User: The target is an antibiotic biosynthesis monooxygenase from Actinomycetes.

Target sequence: MVLEVALIDVVPGSEDAMAAAYGEARTVITAAEGCRSARMTRGVETPDRFVLLVEWDSVEAHEAFRASEAFGRWRALIGPHFAGPPRVEHFTDV

Starting nanobody: QVQLVESGGGLVQAGGSLRLSCAASGFTYPILYVAWYRQAPGKEREWVAAIVSRNGEIRYADSVKGRFTISRDNAKNTVYLQMNSLKPEDTAVYYCNVRAWVGPLTSGSYWGQGTQVTVSA

In silico complex, binder last:
């Protein structure tokens, strides 16, 4: 099991729209094979910075999602709100 | 050294126009967006307009849409805010804001010192 951490800068003024778009997009990513959970968070100190947290069975499961048609639907829903490409790393528990 | 210098503020009567400039220098990493914010006395800083660097997309707050125009001159590293049909409620200190990468996984915000805009009734 790995934790995806995706750091997303959102275009100013688009923060509420980003949150609403995630409401629709959540079912797309949580239905992906090997996805255990997904959580989108919004910065308190920096409200246009979001962090997506996704538990995957493996890095390979996340990579398979990124190669899927479902990823295209995911990107169409939330991608318009990105100020730039997300920065993504994977972590394991200590 | 990163610097953001705003200019073009002043006193204007309601219905008038001003053009603000934000000259940027010293950035070594890519810029994500350039934005204008404003802060009226006793109020929180609020977003006004933005240009997204990757695709040139422009966004405006509802309160200024149709009256304000953001634009950029990449040759001069300068962003402008043309403010038309000004109202007394537009009175504020206007700040230039840049979001830029500061490392491979990190972005940061840079702010100018602000320029005062005063709109008299």
């Amino acid at each position: 099991m790995v934790l995806e951490v995706a750091l997303i800068d959102v275009v100013p003024g688009s923060e509420d729209a980003m949150a609403a778009a995630y409401g629709e997009a959540r079912t797309v990513i949580t239905a992906a094979e090997g996805c255990r959970s997904a959580r989108m968070t919004r910065g308190v100190e920096t409200p246009d910075r979001f962090v997506l947290l996704v538990e995957w069975d493996s890095v390979e499961a996340h990579e398979a999602f990124r190669a899927s048609e479902a990823f295209g639907r995911w990107r169409a829903l939330i991608g318009p709100h990105f100020a730039g490409p997300p920065r993504v790393e994977h972590f394991t528990d200590v | 050294q990163v610097q953001l210098v705003e200019s073009g503020g002043g006193l204007v009567q309601a219905g008038g126009s001003l053009r603000l400039s934000c000259a940027a220098s010293g950035f070594t990493y890519p810029i994500l967006y350039v934005a204008w914010y404003r802060q009226a006395p006793g109020k929180e800083r609020e977003w006004v307009a933005a240009i997204v660097s990757r695709n040139g997309e422009i966004r405006y707050a509802d309160s200024v849409k149709g009256r304000f125009t953001i634009s950029r001159d990449n040759a001069k590293n300068t962003v402008y805010l043309q403010m038309n049909s000004l109202k007394p409620e537009d009175t504020a200190v206007y700040y230039c804001n840049v979001r830029a990468w500061v490392g491979p996984l990190t972005s940061g915000s840079y702010w100018g010192q602000g320029t005062q805009v005063t709109v008299s009734a």

Expert: Every structure and outcome here is computed by structure prediction, with no binding measured.

User: With residues numbered sequentially along each chain, what does the nanobody swap Tyr33Trp do?

Expert: Predicted affinity increases, and this becomes the running best. In CDR1, Tyr33 lies against the target's Pro12 and Ala83 and hydrogen-bonds to its Asp48. Tryptophan loses that bond but rests against all three, so its broader ring probably covers this patch better. Meanwhile, the binder's Arg59 trades hydrogen bonds with the target's Ser14 and Pro80 backbone for one with the Pro12 backbone.

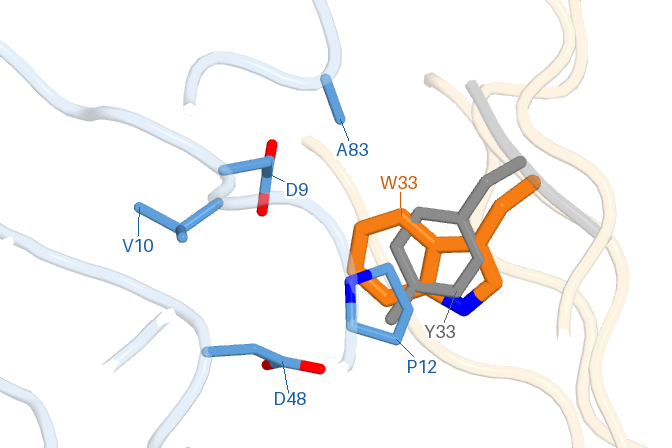
Tyr33Trp near Pro12, Asp48 and Ala83, with the old side chain gray, the new one orange and target residues blue. Only one of the repeated predictions is pictured each time, with dashes for its possible hydrogen bonds; a bond that most other predictions lack is treated as absent in the text.

User: What about Val52Thr, in CDR2?

Expert: It ranks far lower. Val52 sits against the target's Val11, and with threonine the binder has no reliable placement. The two side chains are similar in shape, which suggests that a hydroxyl is unwelcome at this hydrophobic contact.

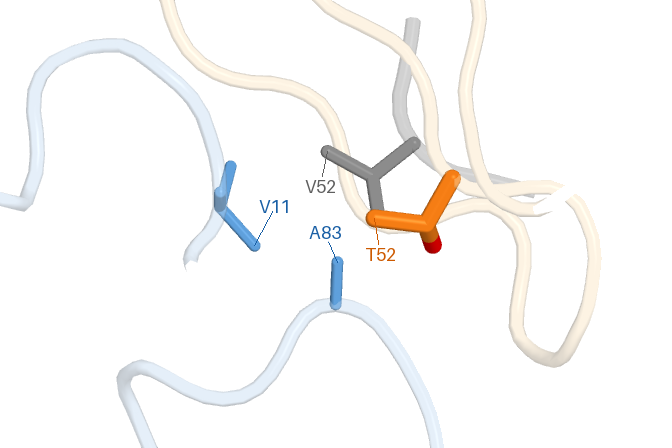
Val52Thr beside the target's Val11 and Ala83.

User: How does Leu105Arg fare, in CDR3?

Expert: It is a better predicted binder and joins Trp33 in the running best. Leucine leans on the target's Arg87. Arginine keeps that contact, hydrogen-bonds to Arg87 through its own backbone, and also bonds to the backbone of the target's Val88. A long side chain with a hydrogen-bonding tip seems to suit this strand, despite the like charge nearby.

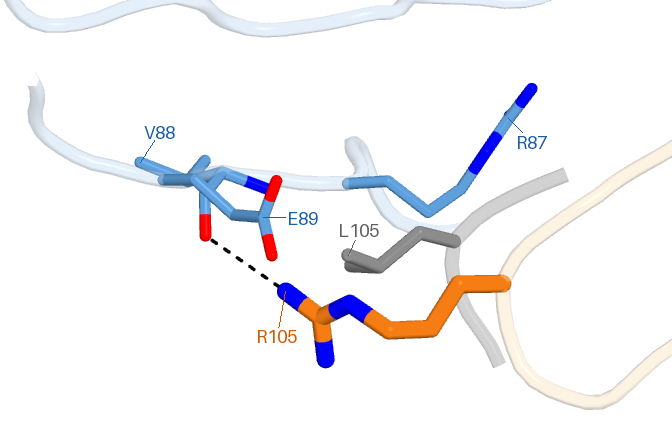
Leu105Arg with the target's Arg87, Val88 and Glu89.

User: The next trial is Arg54Gly.

Expert: Predicted affinity decreases sharply. Arg54, in CDR2, hydrogen-bonds to the backbone of the target's Pro80 and Phe82, where a helix gives way to a loop. Glycine has no side chain to reach them, which may be why no dependable complex emerges.

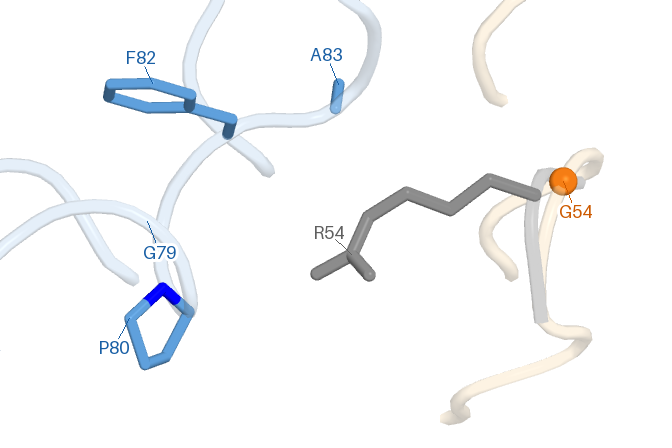
Arg54Gly near the target's Pro80 and Phe82.

User: And Arg105Glu?

Expert: This is a much poorer predicted binder, with an uncertain position on the target. Glutamate might seem a natural partner for the target's Arg87, but it cannot donate a hydrogen bond to the Val88 backbone as arginine does. It may also be repelled by the target's Glu89.

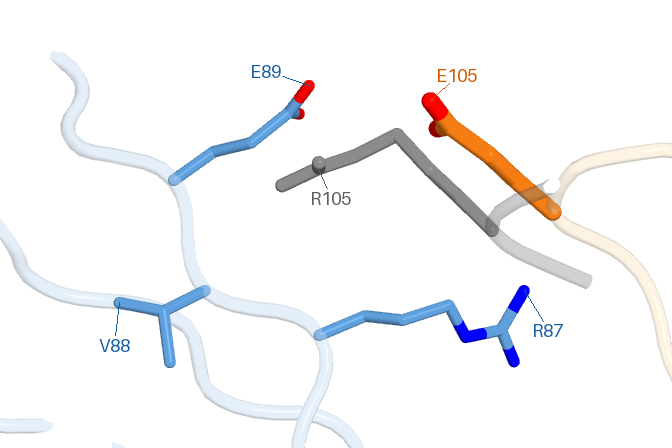
Arg105Glu alongside the target's Arg87, Val88 and Glu89.

User: What happens with Arg54Trp?

Expert: The swap is predicted to destabilize the complex greatly, and no clear binding arrangement remains. Tryptophan is large, but its rigid ring probably cannot reproduce arginine's bonds to the backbone of the target's Pro80 and Phe82.

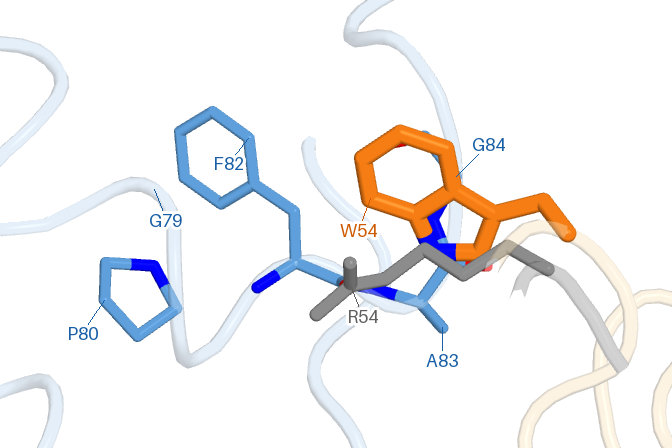
Arg54Trp near the target's Pro80, Phe82 and Gly84.

User: What does Arg99Ser do, in CDR3?

Expert: Predicted affinity is far lower. Arg99 forms salt bridges with the target's Asp9 and Asp48, although it also sits close to the target's positive Arg49. Serine is short and neutral, and the binder no longer docks convincingly. The bridges appear to be worth much more than any repulsion costs.

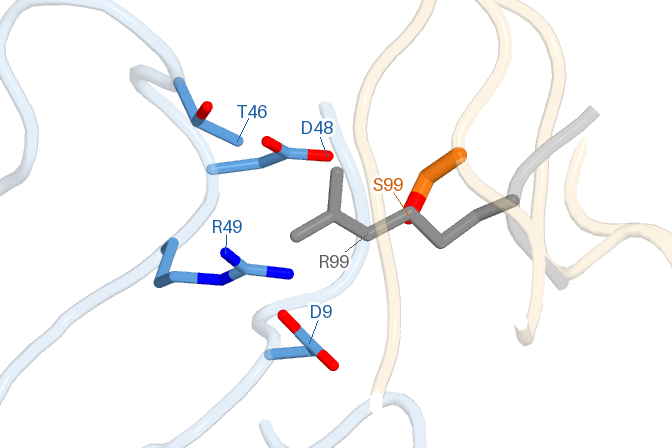
Arg99Ser with the target's Asp9, Asp48 and Arg49.

User: How about Trp33Phe/Trp101Arg together?

Expert: The pair ranks far lower, without a trustworthy placement. Trp33 covers the target's Val10, Pro12, Asp48 and Ala83, while Trp101 in CDR3 lies against its Pro85 and Arg87. Phenylalanine offers a smaller ring, and arginine could bring positive charge close to Arg87. Either might be responsible, and this trial cannot separate them.

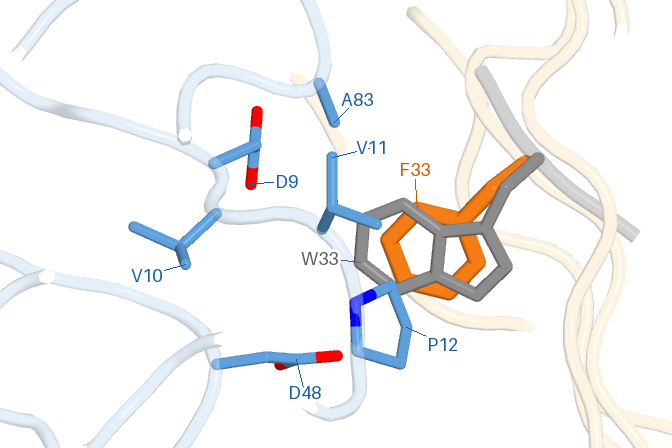
Trp33Phe near the target's Val10, Pro12, Asp48 and Ala83.

User: And Arg99Gln?

Expert: Predicted affinity falls steeply, and the docking is unresolved. Glutamine is longer than serine and can donate hydrogen bonds, but it cannot form salt bridges with the target's Asp9 and Asp48. That points to charge, perhaps along with reach, as what arginine supplies.

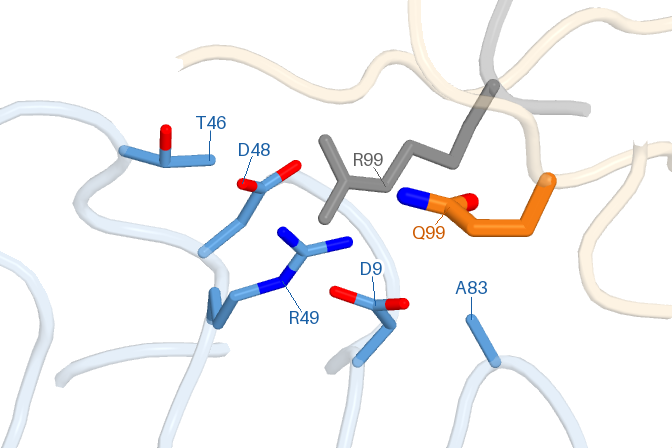
Arg99Gln facing the target's Asp9 and Asp48.

User: What comes of Trp101Leu/Arg105Tyr?

Expert: It is a poorer predicted binder. Leu101 only grazes the target's Arg87 and loses tryptophan's contact with Pro85. Tyr105 settles against the target's Glu89, giving up the bonds to Arg87 and Val88. Both swaps shed contacts, so the loss cannot be assigned to either from this trial.

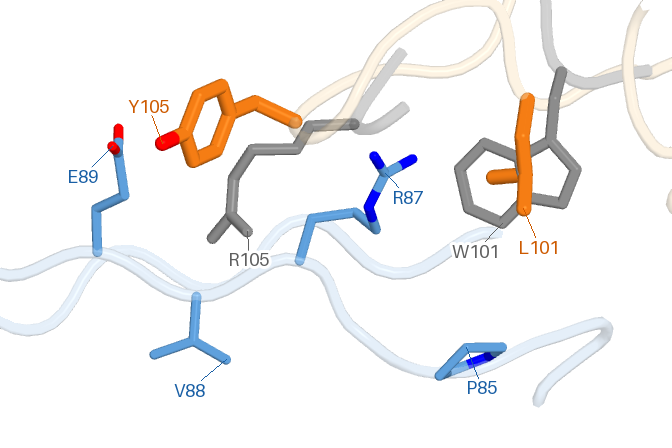
Trp101Leu/Arg105Tyr with the target's Pro85, Arg87, Val88 and Glu89.

User: What about Ser107Arg, also in CDR3?

Expert: It ranks far below the running best. Ser107 hydrogen-bonds to the target's Asp9, Arg49 and Arg87, and its backbone bonds to Arg49 too. With arginine, no credible complex is found. A bulky positive side chain probably fits badly in a snug site flanked by target arginines.

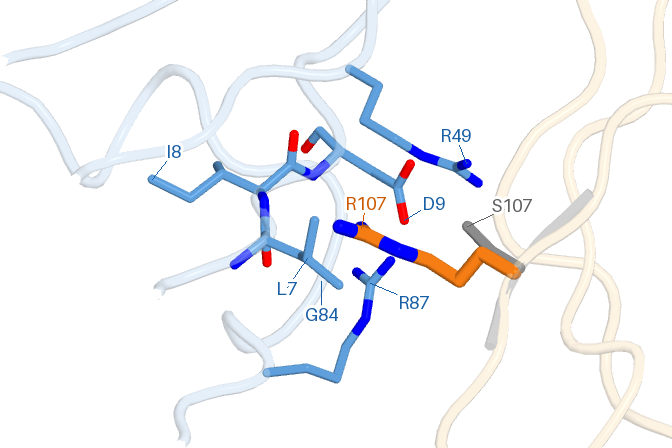
Ser107Arg, laid onto the earlier design's pose, among the target's Asp9, Arg49 and Arg87.

User: How does Leu32Ile do, in CDR1?

Expert: Predicted affinity is much lower, and the binder's placement becomes unreliable. Leu32 rests against the target's Asp9. Isoleucine is the same size but branches nearer the backbone, which could disturb the fit or the loop's shape. The contacts alone do not explain so large a drop.

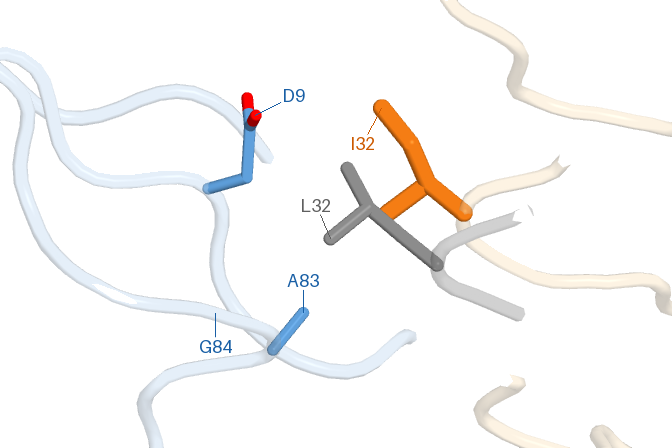
Leu32Ile beside the target's Asp9, Ala83 and Gly84.

User: And Arg54Tyr?

Expert: It is predicted to destabilize the complex severely, leaving its geometry in doubt. Like glycine and tryptophan, tyrosine lacks arginine's flexible reach and charged tip, which seem necessary for holding the backbone of the target's Pro80 and Phe82.

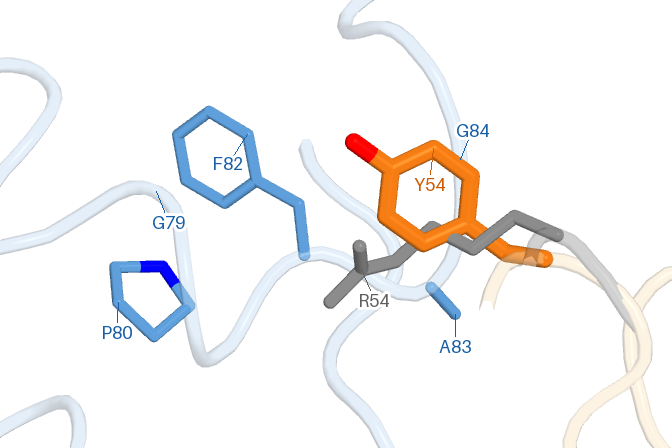
Arg54Tyr near the target's Gly79, Pro80 and Phe82.

User: What is the result of Ala35Thr/Arg99Asn?

Expert: This is a far poorer predicted binder, with no settled position. Ala35, in CDR1, only brushes the target's Pro12, while asparagine at 99 removes the charge that pairs with the target's Asp9 and Asp48. The earlier swaps at 99 suggest that this could be enough, but the effect of Thr35 is unknown.

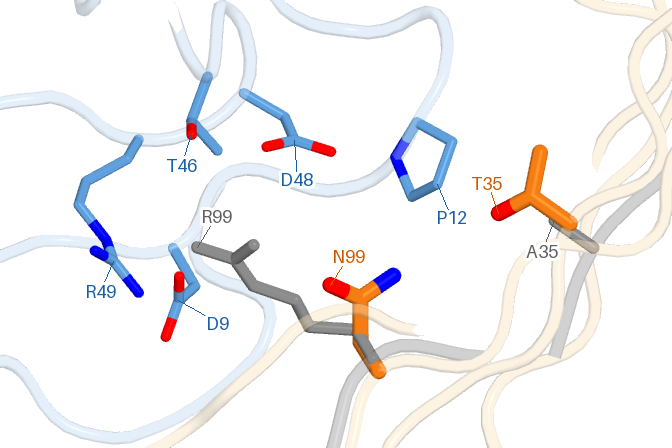
Ala35Thr/Arg99Asn, laid onto the earlier design's pose, with the target's Asp9, Pro12 and Asp48.

User: What does Arg105Tyr do on its own?

Expert: Predicted affinity decreases. Tyrosine lies against the target's Arg87 and Glu89, but the hydrogen bonds from position 105 to Arg87 and Val88 disappear, as does the one from the binder's Ser107 to Arg87. Ring contact apparently does not make up for them. This swap therefore lowers the ranking even without Trp101Leu.

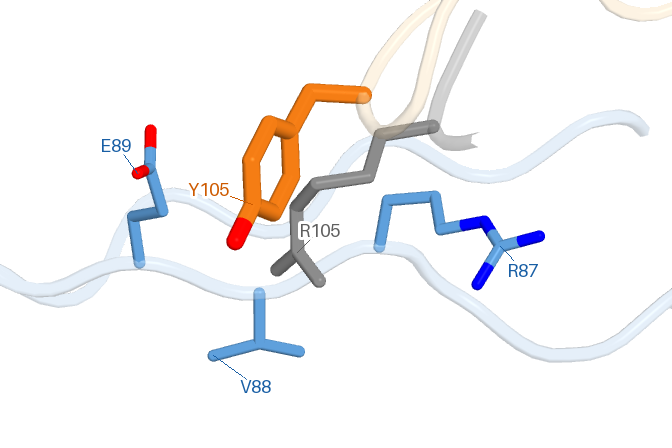
Arg105Tyr against the target's Arg87 and Glu89.

User: How about Val52Leu/Gly108Val?

Expert: The pair is predicted to stabilize the complex, and both swaps enter the running best. Leu52 keeps the hydrophobic contact with the target's Val11. Val108 in CDR3, like the glycine before it, only skims the target's Arg49.

The contacts shift elsewhere. The binder's Arg105 gains contact with the target's Pro85 and a hydrogen bond to the Pro86 backbone, and the binder's Thr106 bonds to Arg87. Trp101's contact with Arg87 is lost, along with Arg105's backbone bond to it and Arg59's bond to Pro12. Leucine may fill its site better, or valine may reshape CDR3, but neither is tested alone.

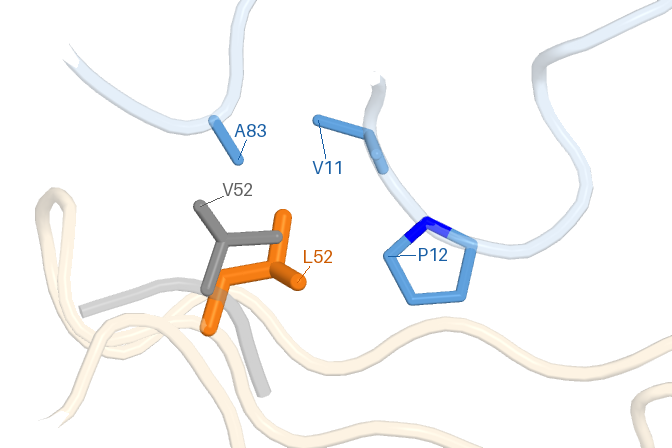
Val52Leu beside the target's Val11, Pro12 and Ala83.

User: And Trp101Ile?

Expert: It ranks much lower. Trp101 lies on the target's Pro85, whereas isoleucine makes only a glancing contact with Arg87. The binder's Arg105 leaves Pro85 and Pro86 for a salt bridge with the target's Glu89, and Thr106 loses its bond to Arg87. The broad ring may help hold CDR3 in place, and the new salt bridge does not rescue the design.

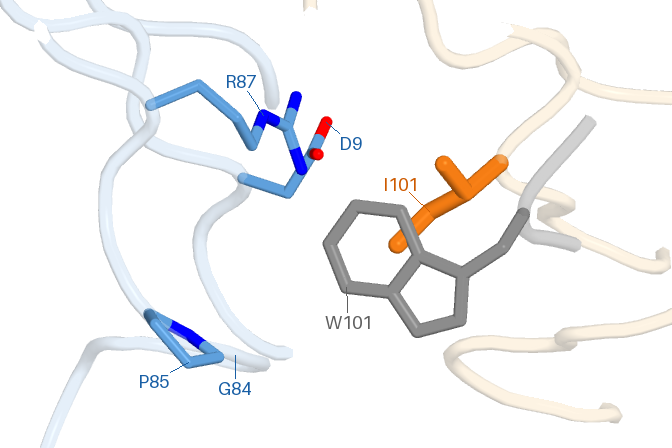
Trp101Ile with the target's Pro85 and Arg87.

User: What does Ala50Thr do, in CDR2?

Expert: Predicted affinity drops heavily, and the binder cannot be placed with confidence. Ala50 meets the target's Pro12, which the binder's Trp33 and framework Trp47 also touch. Threonine's extra bulk and hydroxyl probably disrupt this close, nonpolar fit.

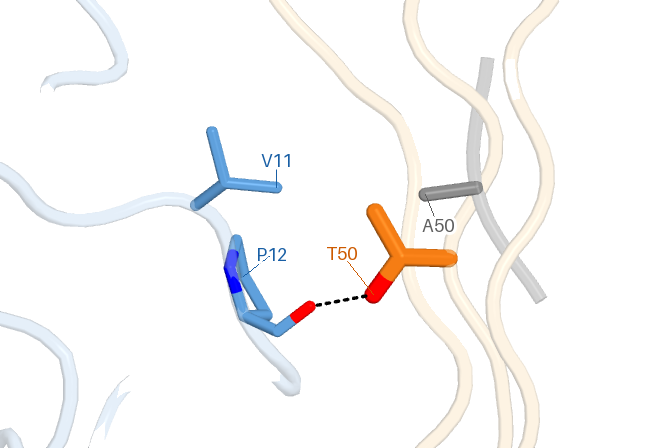
Ala50Thr beside the target's Val11 and Pro12.

User: Which design is best overall?

Expert: The one carrying Tyr33Trp/Val52Leu/Leu105Arg/Gly108Val. It is a far better predicted binder than the starting nanobody, though confidence in its modelled interface is moderate.

Its sequence: QVQLVESGGGLVQAGGSLRLSCAASGFTYPILWVAWYRQAPGKEREWVAAILSRNGEIRYADSVKGRFTISRDNAKNTVYLQMNSLKPEDTAVYYCNVRAWVGPRTSVSYWGQGTQVTVSA

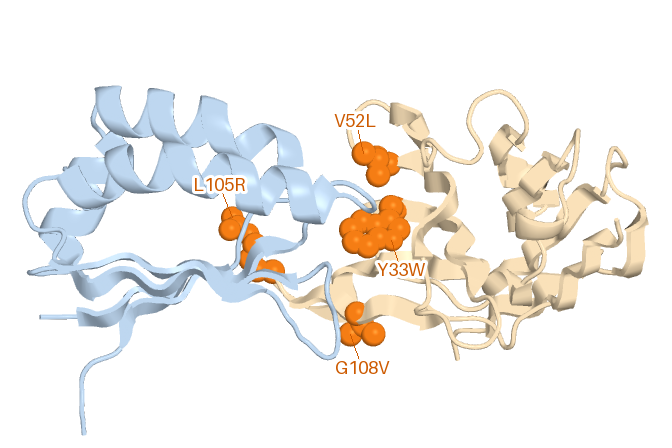
The whole final complex, with the target pale blue, the binder pale orange and the side chains that differ from the start as orange spheres.

User: What does this target want from a binder?

Expert: The predictions favor nonpolar cover for the target's Val11, Pro12 and Ala83: tryptophan at binder position 33, a small alanine at 50 and a hydrophobic residue such as leucine at 52, with Trp47 and Arg59 alongside. They also favor leucine at 32 against Asp9 and a broad tryptophan ring at 101 against Pro85.

For the polar contacts, they favor arginine at 99 to pair with the target's Asp9 and Asp48, at 54 to bond to the Pro80 and Phe82 backbone, and at 105 to reach the stretch from Pro85 to Arg87. A small serine suits 107, between Asp9 and Arg49. Val108 is supported only in combination with Leu52.

The predictions argue against neutral residues at 99, glycine or aromatic rings at 54, glutamate or tyrosine at 105, and arginine at 107. Even modest changes fare badly where the fit appears close, including threonine at 50 or 52 and isoleucine at 32, and isoleucine is no substitute for the ring at 101.